User: The target is a rubrerythrin diiron-binding domain-containing protein from a Clostridiales bacterium: MVDKTKLTSAQAVYVAARMEQRAVNLYERAQMVFALGEMKPVIEGLLHEERAHLDTFQRLQKMEGQVAPDDAQILDAEAENVPFTGGLMGAVREGAFDSILSLLIYAADEEERAMAFYRAQAQTAQGDTRETFLLIARQEQRHLERLQQQISQLQEDMNA

The starting nanobody is: QVQLVESGGGLVQAGGSLRLSCAASGFTSDIVEMRWYRQAPGKEREWVAAINIRRDYSYYADSVKGRFTISRDNAKNTVYLQMNSLKPEDTAVYYCNVLRYGGFFGYDEYWGQGTQVTVSA

A model of the two together, with the target as the first chain:
């Protein structure tokens, strides 16, 4: 049973791992699809940190215990419900990510959403799980700020 | 409940202009992005422009940059597409699309029924 108003700790950590996996997939695909130029070190840095977040939540999954299979199926269906047909690769084919700028905007929305989720889950979490949600939420805030700066820079360059 | 209604399409000569509107109703405060797509006869649907509501940022497909401008009316949950310097290859059915957050970390996408734009030589 998944209660969308109150996740168990195991369910919350499960969702966190899936959110971080989505972030990792996004940045890995960015490296494969776009000529990054000056954005290469930015994307590499973000990817490195999101991989660390994923590893952290995967370790917490082992400590928090298994999510029941029926509940995991519900949560997995949400993870597959990405904003574009065919996931990130589908978005590229449909032109939604026809530039690094559009990918950065999507990434900023994802970072903000993850940050908000982690802060909300920290309200009811305890111990190491609570501290992990709080720490990673602060890191996601810095990611969001960096992304906003890069978006603004690219927008100014295009207006010139 | 959720409705997207496009309007403003029509027939125009090359070099002309049109302004499309998309009125969104039945949405909560979860809207992330509003977009325009288009589909020409015999072709696959393609993305045209988007305005990210949360970032208040607009972006465009290369084929329309400098000619099209997306904007919104904050009070009305309405997005506009100002299309200038229209070309025959802009002929298509134009669809409004809304992206919102769904569930904990998924998304929901909504599509309008489309409005026809025809650009004659």
């Amino acid at each position: 049973m998944v209660d969308k108003t109150k996740l168990t700790s195991a369910q919350a950590v499960y969702v966190a791992a899936r959110m971080e996996q989505r972030a990792v997939n996004l940045y890995e695909r960015a490296q494969m699809v776009f000529a990054l130029g000056e954005m290469k070190p930015v994307i590499e840095g973000l990817l490195h940190e999101e991989r660390a977040h994923l590893d952290t939540f995967q370790r917490l999954q082992k400590m928090e215990g298994q999510v029941a299979p029926d509940d995991a199926q519900i949560l997995d269906a949400e993870a597959e419900n990405v904003p574009f047909t065919g996931g990130l690769m589908g978005a590229v084919r449909e032109g939604a990510f026809d530039s690094i700028l559009s990918l950065l905007i999507y990434a900023a929305d994802e970072e903000e959403r993850a940050m908000a989720f982690y802060r909300a889950q920290a309200q009811t979490a305890q111990g190491d799980t609570r501290e992990t949600f709080l720490l990673i939420a602060r890191q996601e805030q810095r990611h969001l700020e960096r992304l906003q700066q890069q978006i603004s820079q690219l927008q100014e360059d295009m207006n010139a | 409940q959720v409705q997207l209604v496009e309007s403003g399409g029509g027939l125009v000569q090359a070099g002309g202009s049109l302004r499309l509107s998309c009125a969104a109703s039945g949405f909560t405060s979860d809207i992330v992005e509003m977009r325009w797509y288009r589909q020409a006869p015999g072709k696959e649907r393609e993305w045209v422009a988007a305005i990210n509501i949360r970032r208040d940022y607009s972006y465009y497909a290369d084929s329309v940059k400098g000619r099209f401008t997306i904007s919104r009316d904050n009070a009305k949950n309405t997005v506009y597409l100002q299309m200038n310097s229209l070309k025959p290859e802009d002929t298509a059915v134009y669809y409004c699309n809304v992206l919102r957050y769904g569930g904990f970390f998924g998304y929901d996408e909504y599509w309008g029924q489309g409005t026809q734009v025809t650009v004659s030589a």

Where does it sit?

Expert: All structures and binding outcomes here come from computation, not measurement. Numbering is sequential along each chain, not by an antibody scheme.

The binder's CDR2 lies along the target helix bearing I105, D109 and E112, where its R54 and R55 form salt bridges. In CDR3, binder F104 and F105 rest against target L7, F117, V15 and M19, while the loop's backbone hydrogen-bonds to target R22, E78 and R113. Each variant is compared with the parent sequence, the best design so far.

User: What do Y101→F, G102→P and E109→S do in CDR3?

Expert: The variant ranks lower, with no reliable pose. Phenylalanine lacks the hydroxyl that bonds to target D109's backbone, and proline may disturb the backbone bond to target R113. Binder E109 only grazed the target. No substitution can be blamed individually.

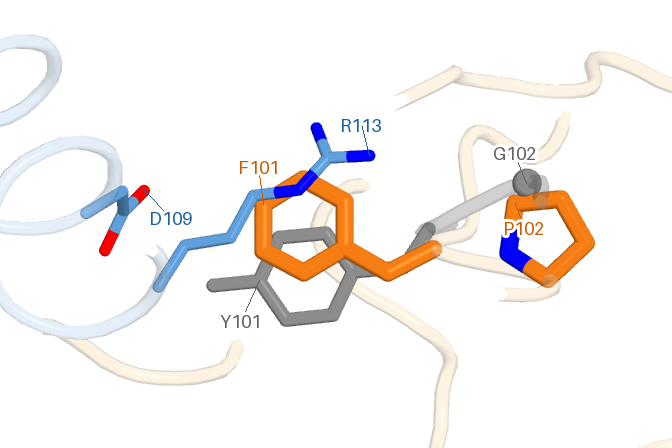
Y101→F and G102→P near target D109 and R113, with old side chains gray, new ones orange and target residues blue. Throughout, dashed lines are the polar contacts of just the one model drawn; the text counts only contacts that most of the models share.

User: And N52→H, G102→P and G103→Q?

Expert: The ranking is essentially unchanged. In CDR2, H52 keeps asparagine's contact with target I105 and hydrogen bond to D109, and also packs against D109. Both replaced glycines lose their backbone bonds to target R113, so these seem dispensable.

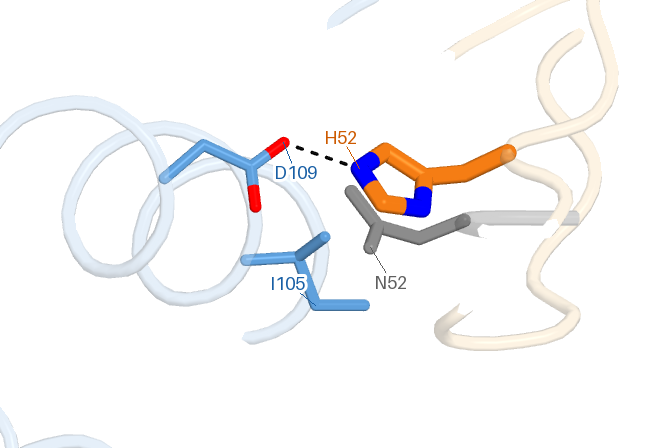
N52→H beside target I105 and D109.

User: What about R55→W, F104→Y and Y107→R?

Expert: Predicted affinity holds about level, though the pose shifts. W55 trades salt bridges for packing on target I105, Q148 and I151. Y104 reaches target Q121, and R107 leaves target V82 and P83 for the backbone around E78. The new contacts may offset the lost ones.

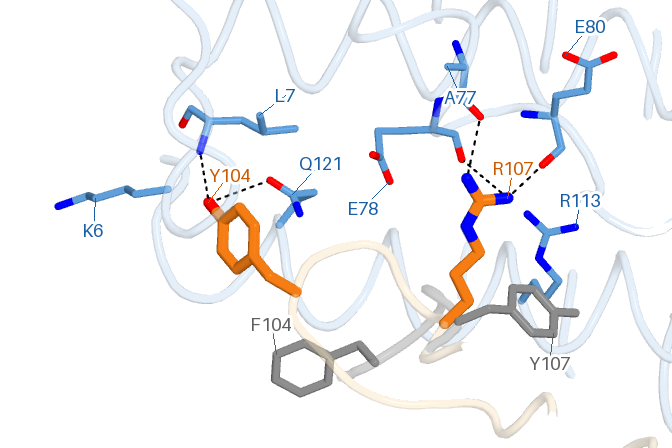
F104→Y and Y107→R near target L7, E78, R113 and Q121, with the old binder laid onto the new pose.

User: Suppose Y101→F and G102→P accompany Y107→R?

Expert: That is a large predicted loss, without a dependable pose. The original residues bonded to target D109, R113, N81 and E110, so disturbing them together may unseat CDR3.

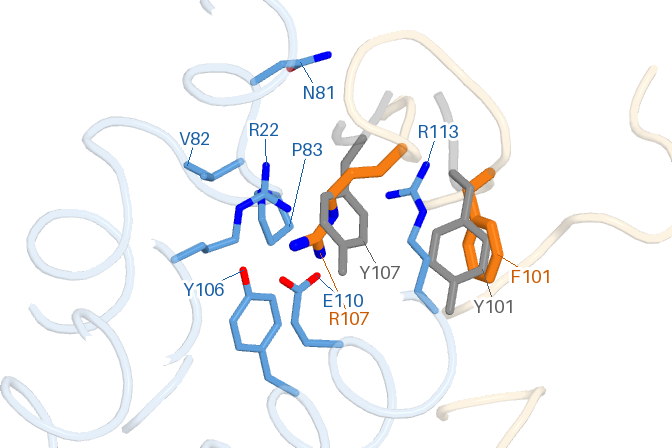
Y107→R and Y101→F overlaid on the parent's pose, near target N81, P83, E110 and R113.

User: How do R54→G, Y57→S and G106→Y fare?

Expert: They rank far lower, and the placement is uncertain. Glycine cannot form R54's salt bridge to target E112, and serine offers little to replace Y57's packing on target L101 and I105. Tyrosine may also crowd the spot where G106 bonds to target R113.

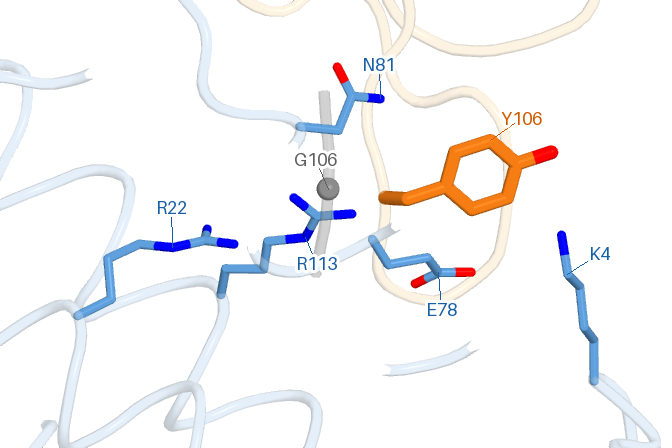
G106→Y overlaid on the parent's pose, near target R22, E78 and R113.

User: What of V32→H in CDR1, with Y57→N and Y107→H?

Expert: These are expected to reduce affinity sharply, and no clear pose emerges. V32 only brushed the target, but both tyrosines covered hydrophobic residues: target I105 for Y57, V82 and P83 for Y107. Smaller polar replacements may cover them poorly.

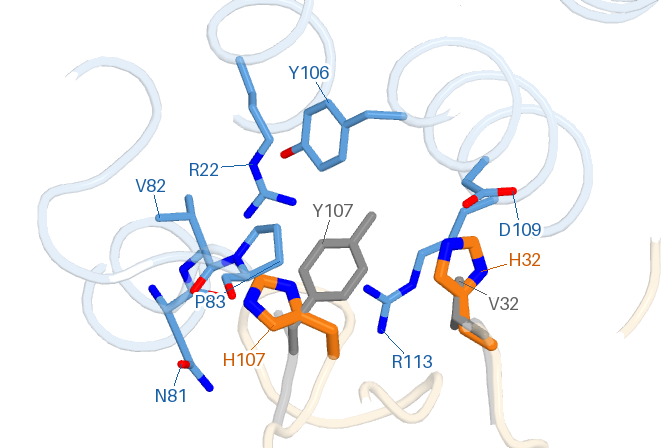
Y107→H and V32→H overlaid on the parent's pose, near target V82, P83 and D109.

User: And R35→Y, Y57→S and Y107→R?

Expert: The predicted loss is large, with no trustworthy pose. R35 had only slight contact with target P83 and F84. Serine again removes bulk from binder position 57, a plausible cause, though Y107's contacts are at stake too.

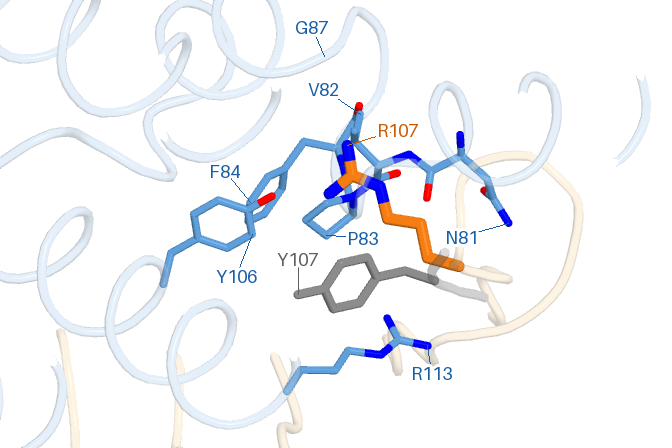
Y107→R overlaid on the parent's pose, near target N81, V82 and P83.

User: What happens with R35→Q, Y101→L and F105→Y?

Expert: This variant ranks far lower and has no settled pose. Binder F105 sat against target V15, M19 and A79, where an added hydroxyl may be unwelcome. Leucine also removes the ring that lay against target R113.

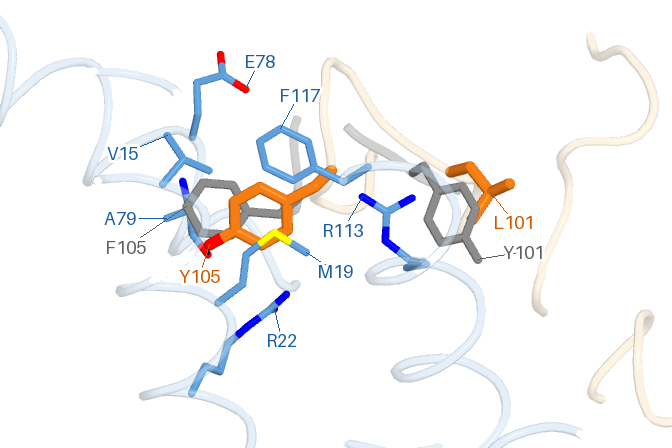
F105→Y and Y101→L near target V15, M19, A79 and R113.

User: How about R55→N, L99→W and G106→S?

Expert: Affinity is expected to fall steeply, and the pose is unresolved. Asparagine has neither arginine's charge for target D109 and E112 nor tryptophan's packing surface. Added bulk where binder L99 met target P83, or at G106, could also contribute.

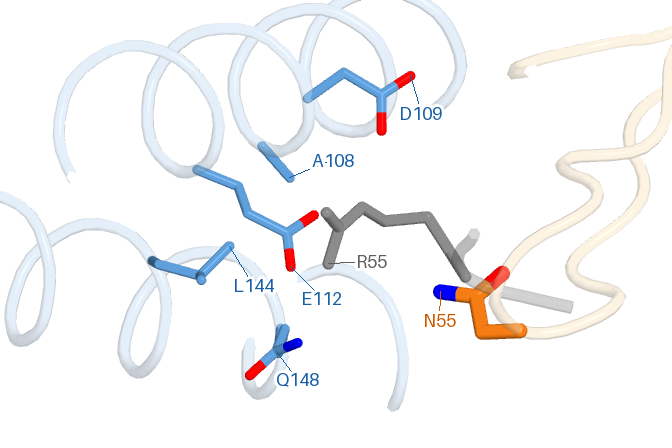
R55→N overlaid on the parent's pose, near target A108, D109 and E112.

User: What if G102→P joins F104→Y and Y107→R?

Expert: It ranks lower, in a shifted pose. P102 makes no lasting contact, Y104 moves from target K4, L7 and E78 toward A116 and A120, and R107 leaves target V82 and P83. Binder F105 loses target M19 and R22, suggesting a loosened loop tip.

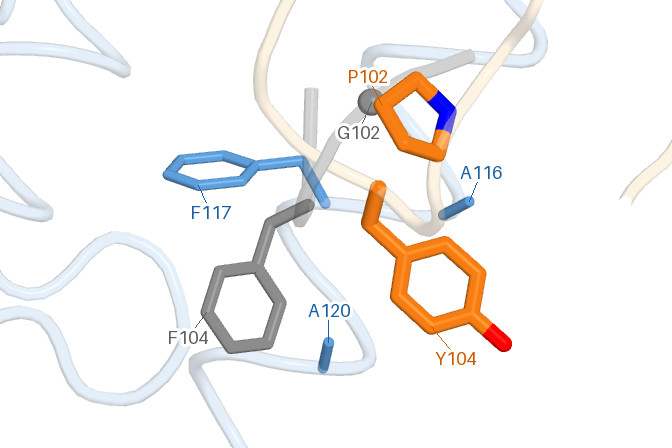
F104→Y and G102→P, with target A116, F117 and A120 drawn and the old binder laid onto the new pose.

User: And R55→W, Y57→I and Y101→F?

Expert: No real change is predicted. W55 loses its salt bridges but packs on target L144 and Q148, while binder R54 adds a bridge to target D109. I57 keeps target I105 and Q155, and F101 still lies on target R113. Neither tyrosine hydroxyl appears essential.

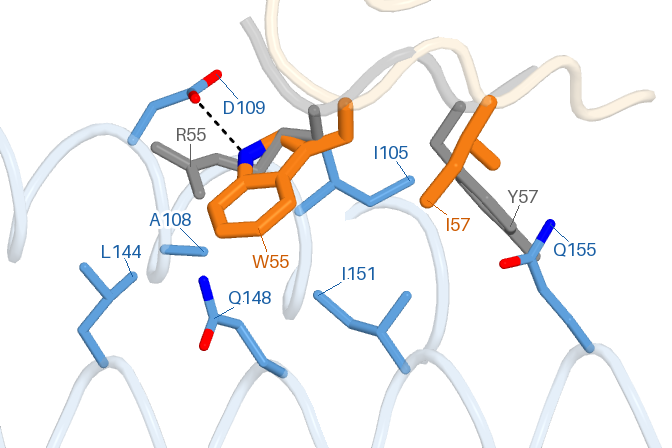
R55→W and Y57→I near target I105, D109, L144, Q148 and Q155.

User: What do G102→Y, F104→L and D108→T do?

Expert: They rank about level with the parent sequence. L104 retains target K4, L7 and E78 but loses F117, so leucine seems an adequate hydrophobic substitute. Y102 swaps a bond to target R113 for packing on E78 and N81. T108 loses a faint contact with N81.

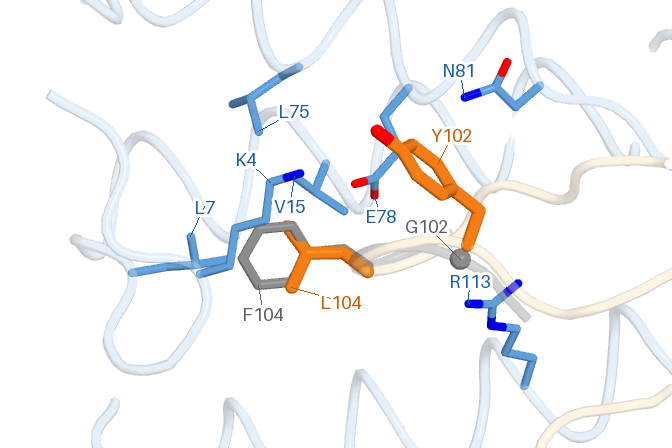
F104→L and G102→Y near target K4, L7, E78 and N81.

User: And G102→Y with N52→I and G103→S?

Expert: A large predicted loss follows, with no convincing pose. Isoleucine cannot reproduce N52's side-chain hydrogen bond to target D109. Since both glycines have been replaced elsewhere without an overall cost, I52 is a suspect, though unproven.

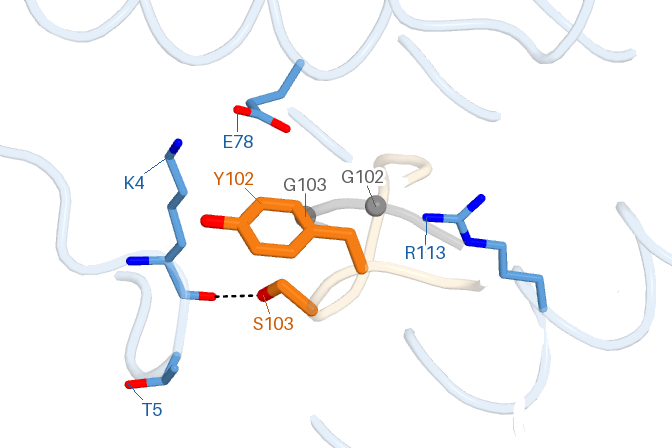
G102→Y and G103→S near target K4, E78 and R113.

User: What about R54→H, Y57→W and Y101→E?

Expert: The variant ranks far lower, and its placement is unreliable. Histidine is a poor substitute in the salt bridge to target E112, and glutamate brings negative charge near target D109. Tryptophan may be too bulky beside target I105.

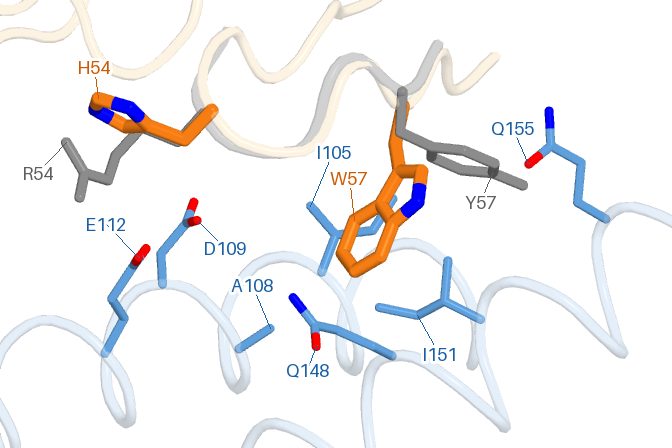
Y57→W and R54→H overlaid on the parent's pose, near target I105, D109 and E112.

User: How do N52→H, Y57→I and E109→S fare?

Expert: They are expected to enhance affinity greatly, and this variant becomes the parent sequence. H52 adds packing on target D109 while keeping the hydrogen bond. I57 gives up target L101 but holds I105 and Q155, and binder S109 makes no lasting contact. Binder R54 gains a bridge to target D109, and framework Y37 meets target E94. Removing an acid may help against this acidic surface, but each substitution has appeared before without a gain, so none earns the credit alone.

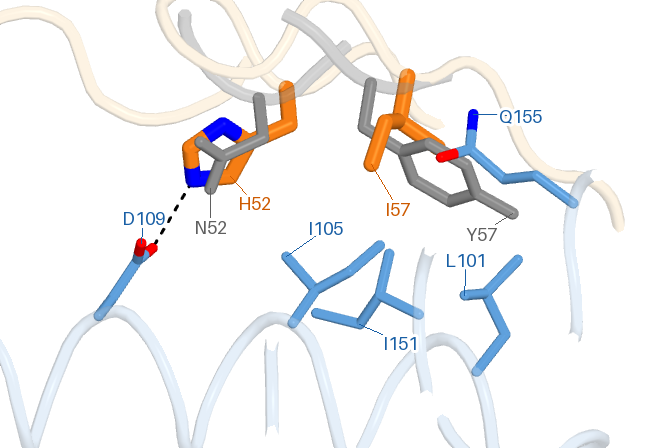
Y57→I and N52→H near target L101, I105, D109 and Q155.

User: From there, what do G102→P, Y107→R and D108→R do?

Expert: The variant ranks higher, and all three carry into the parent sequence. R107 leaves target N81, V82, P83 and E110 for E94 and Y106. R108 just brushes target E94, and P102 grazes target E78 and R113. Binder R35 now bonds to target E94's backbone and Y37 to target D98, though binder R45 loses its bridge to E94. Extra positive charge may suit these acids, but P102 and R107 also featured in earlier predicted losses, so context seems to matter.

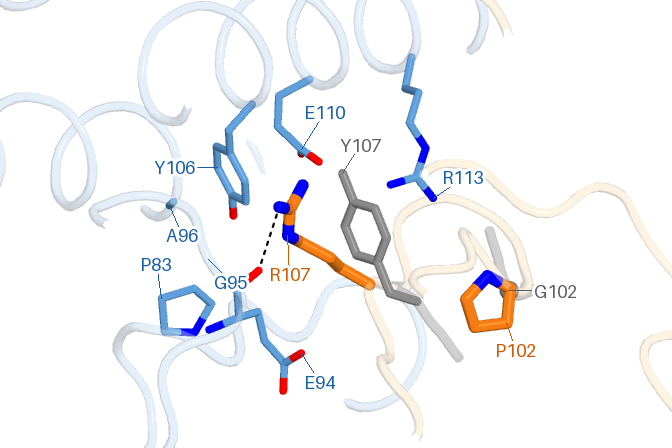
Y107→R and G102→P near target P83, E94, Y106 and R113.

User: And V32→R, I57→L and S109→D?

Expert: This is a large predicted loss, with a shifted pose. R32 gains a salt bridge to target D109, but binder Y101 loses its hold on target D109 and R113, perhaps displaced by it. L57 touches the same residues as isoleucine, and the binder's new aspartate only skims target P83, so their contacts explain little.

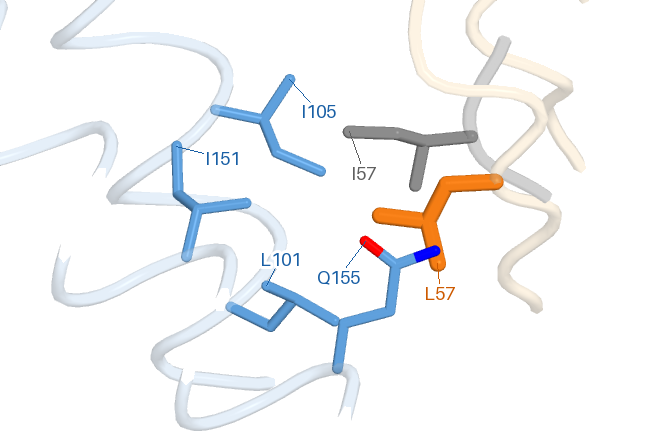
I57→L near target L101, I105, I151 and Q155.

User: Which design is best overall?

Expert: It combines N52→H, Y57→I, G102→P, Y107→R, D108→R and E109→S, and ranks far higher than the start, with a confidently modelled interface: QVQLVESGGGLVQAGGSLRLSCAASGFTSDIVEMRWYRQAPGKEREWVAAIHIRRDISYYADSVKGRFTISRDNAKNTVYLQMNSLKPEDTAVYYCNVLRYPGFFGRRSYWGQGTQVTVSA

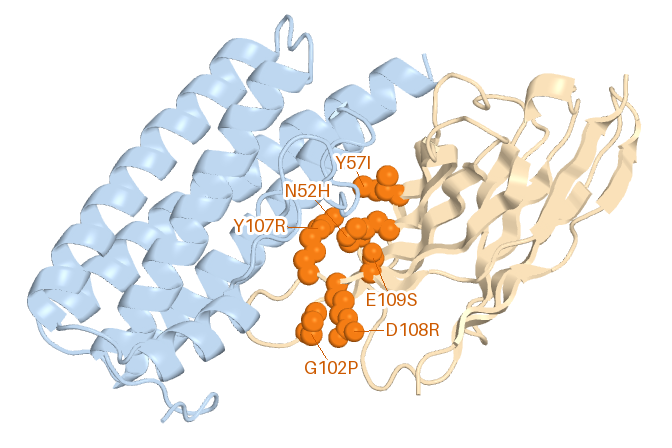
The final complex, target pale blue and binder pale orange, with side chains that differ from the start as orange spheres.

User: What does this target want from a binder?

Expert: The predictions favor a CDR2 that pairs charge with hydrophobic packing: arginines at 54 and 55 for target D109 and E112, a hydrogen-bonding residue such as histidine at 52, and isoleucine or tyrosine at 57 against target I105. Tryptophan seems tolerable at 55.

In CDR3, they favor an aromatic ring at 101 against target R113, a hydrophobic residue at 104 by target L7, phenylalanine at 105 against target V15 and M19, and glycine at 106. Arginines at 107 and 108, near target E94, and a neutral 109 suit the best design.

They disfavor variants with small polar residues at 55 or 57, no arginine at 54, no ring at 101, or a new salt bridge that comes at the expense of established contacts. Because substitutions always came in groups, each preference is an inference.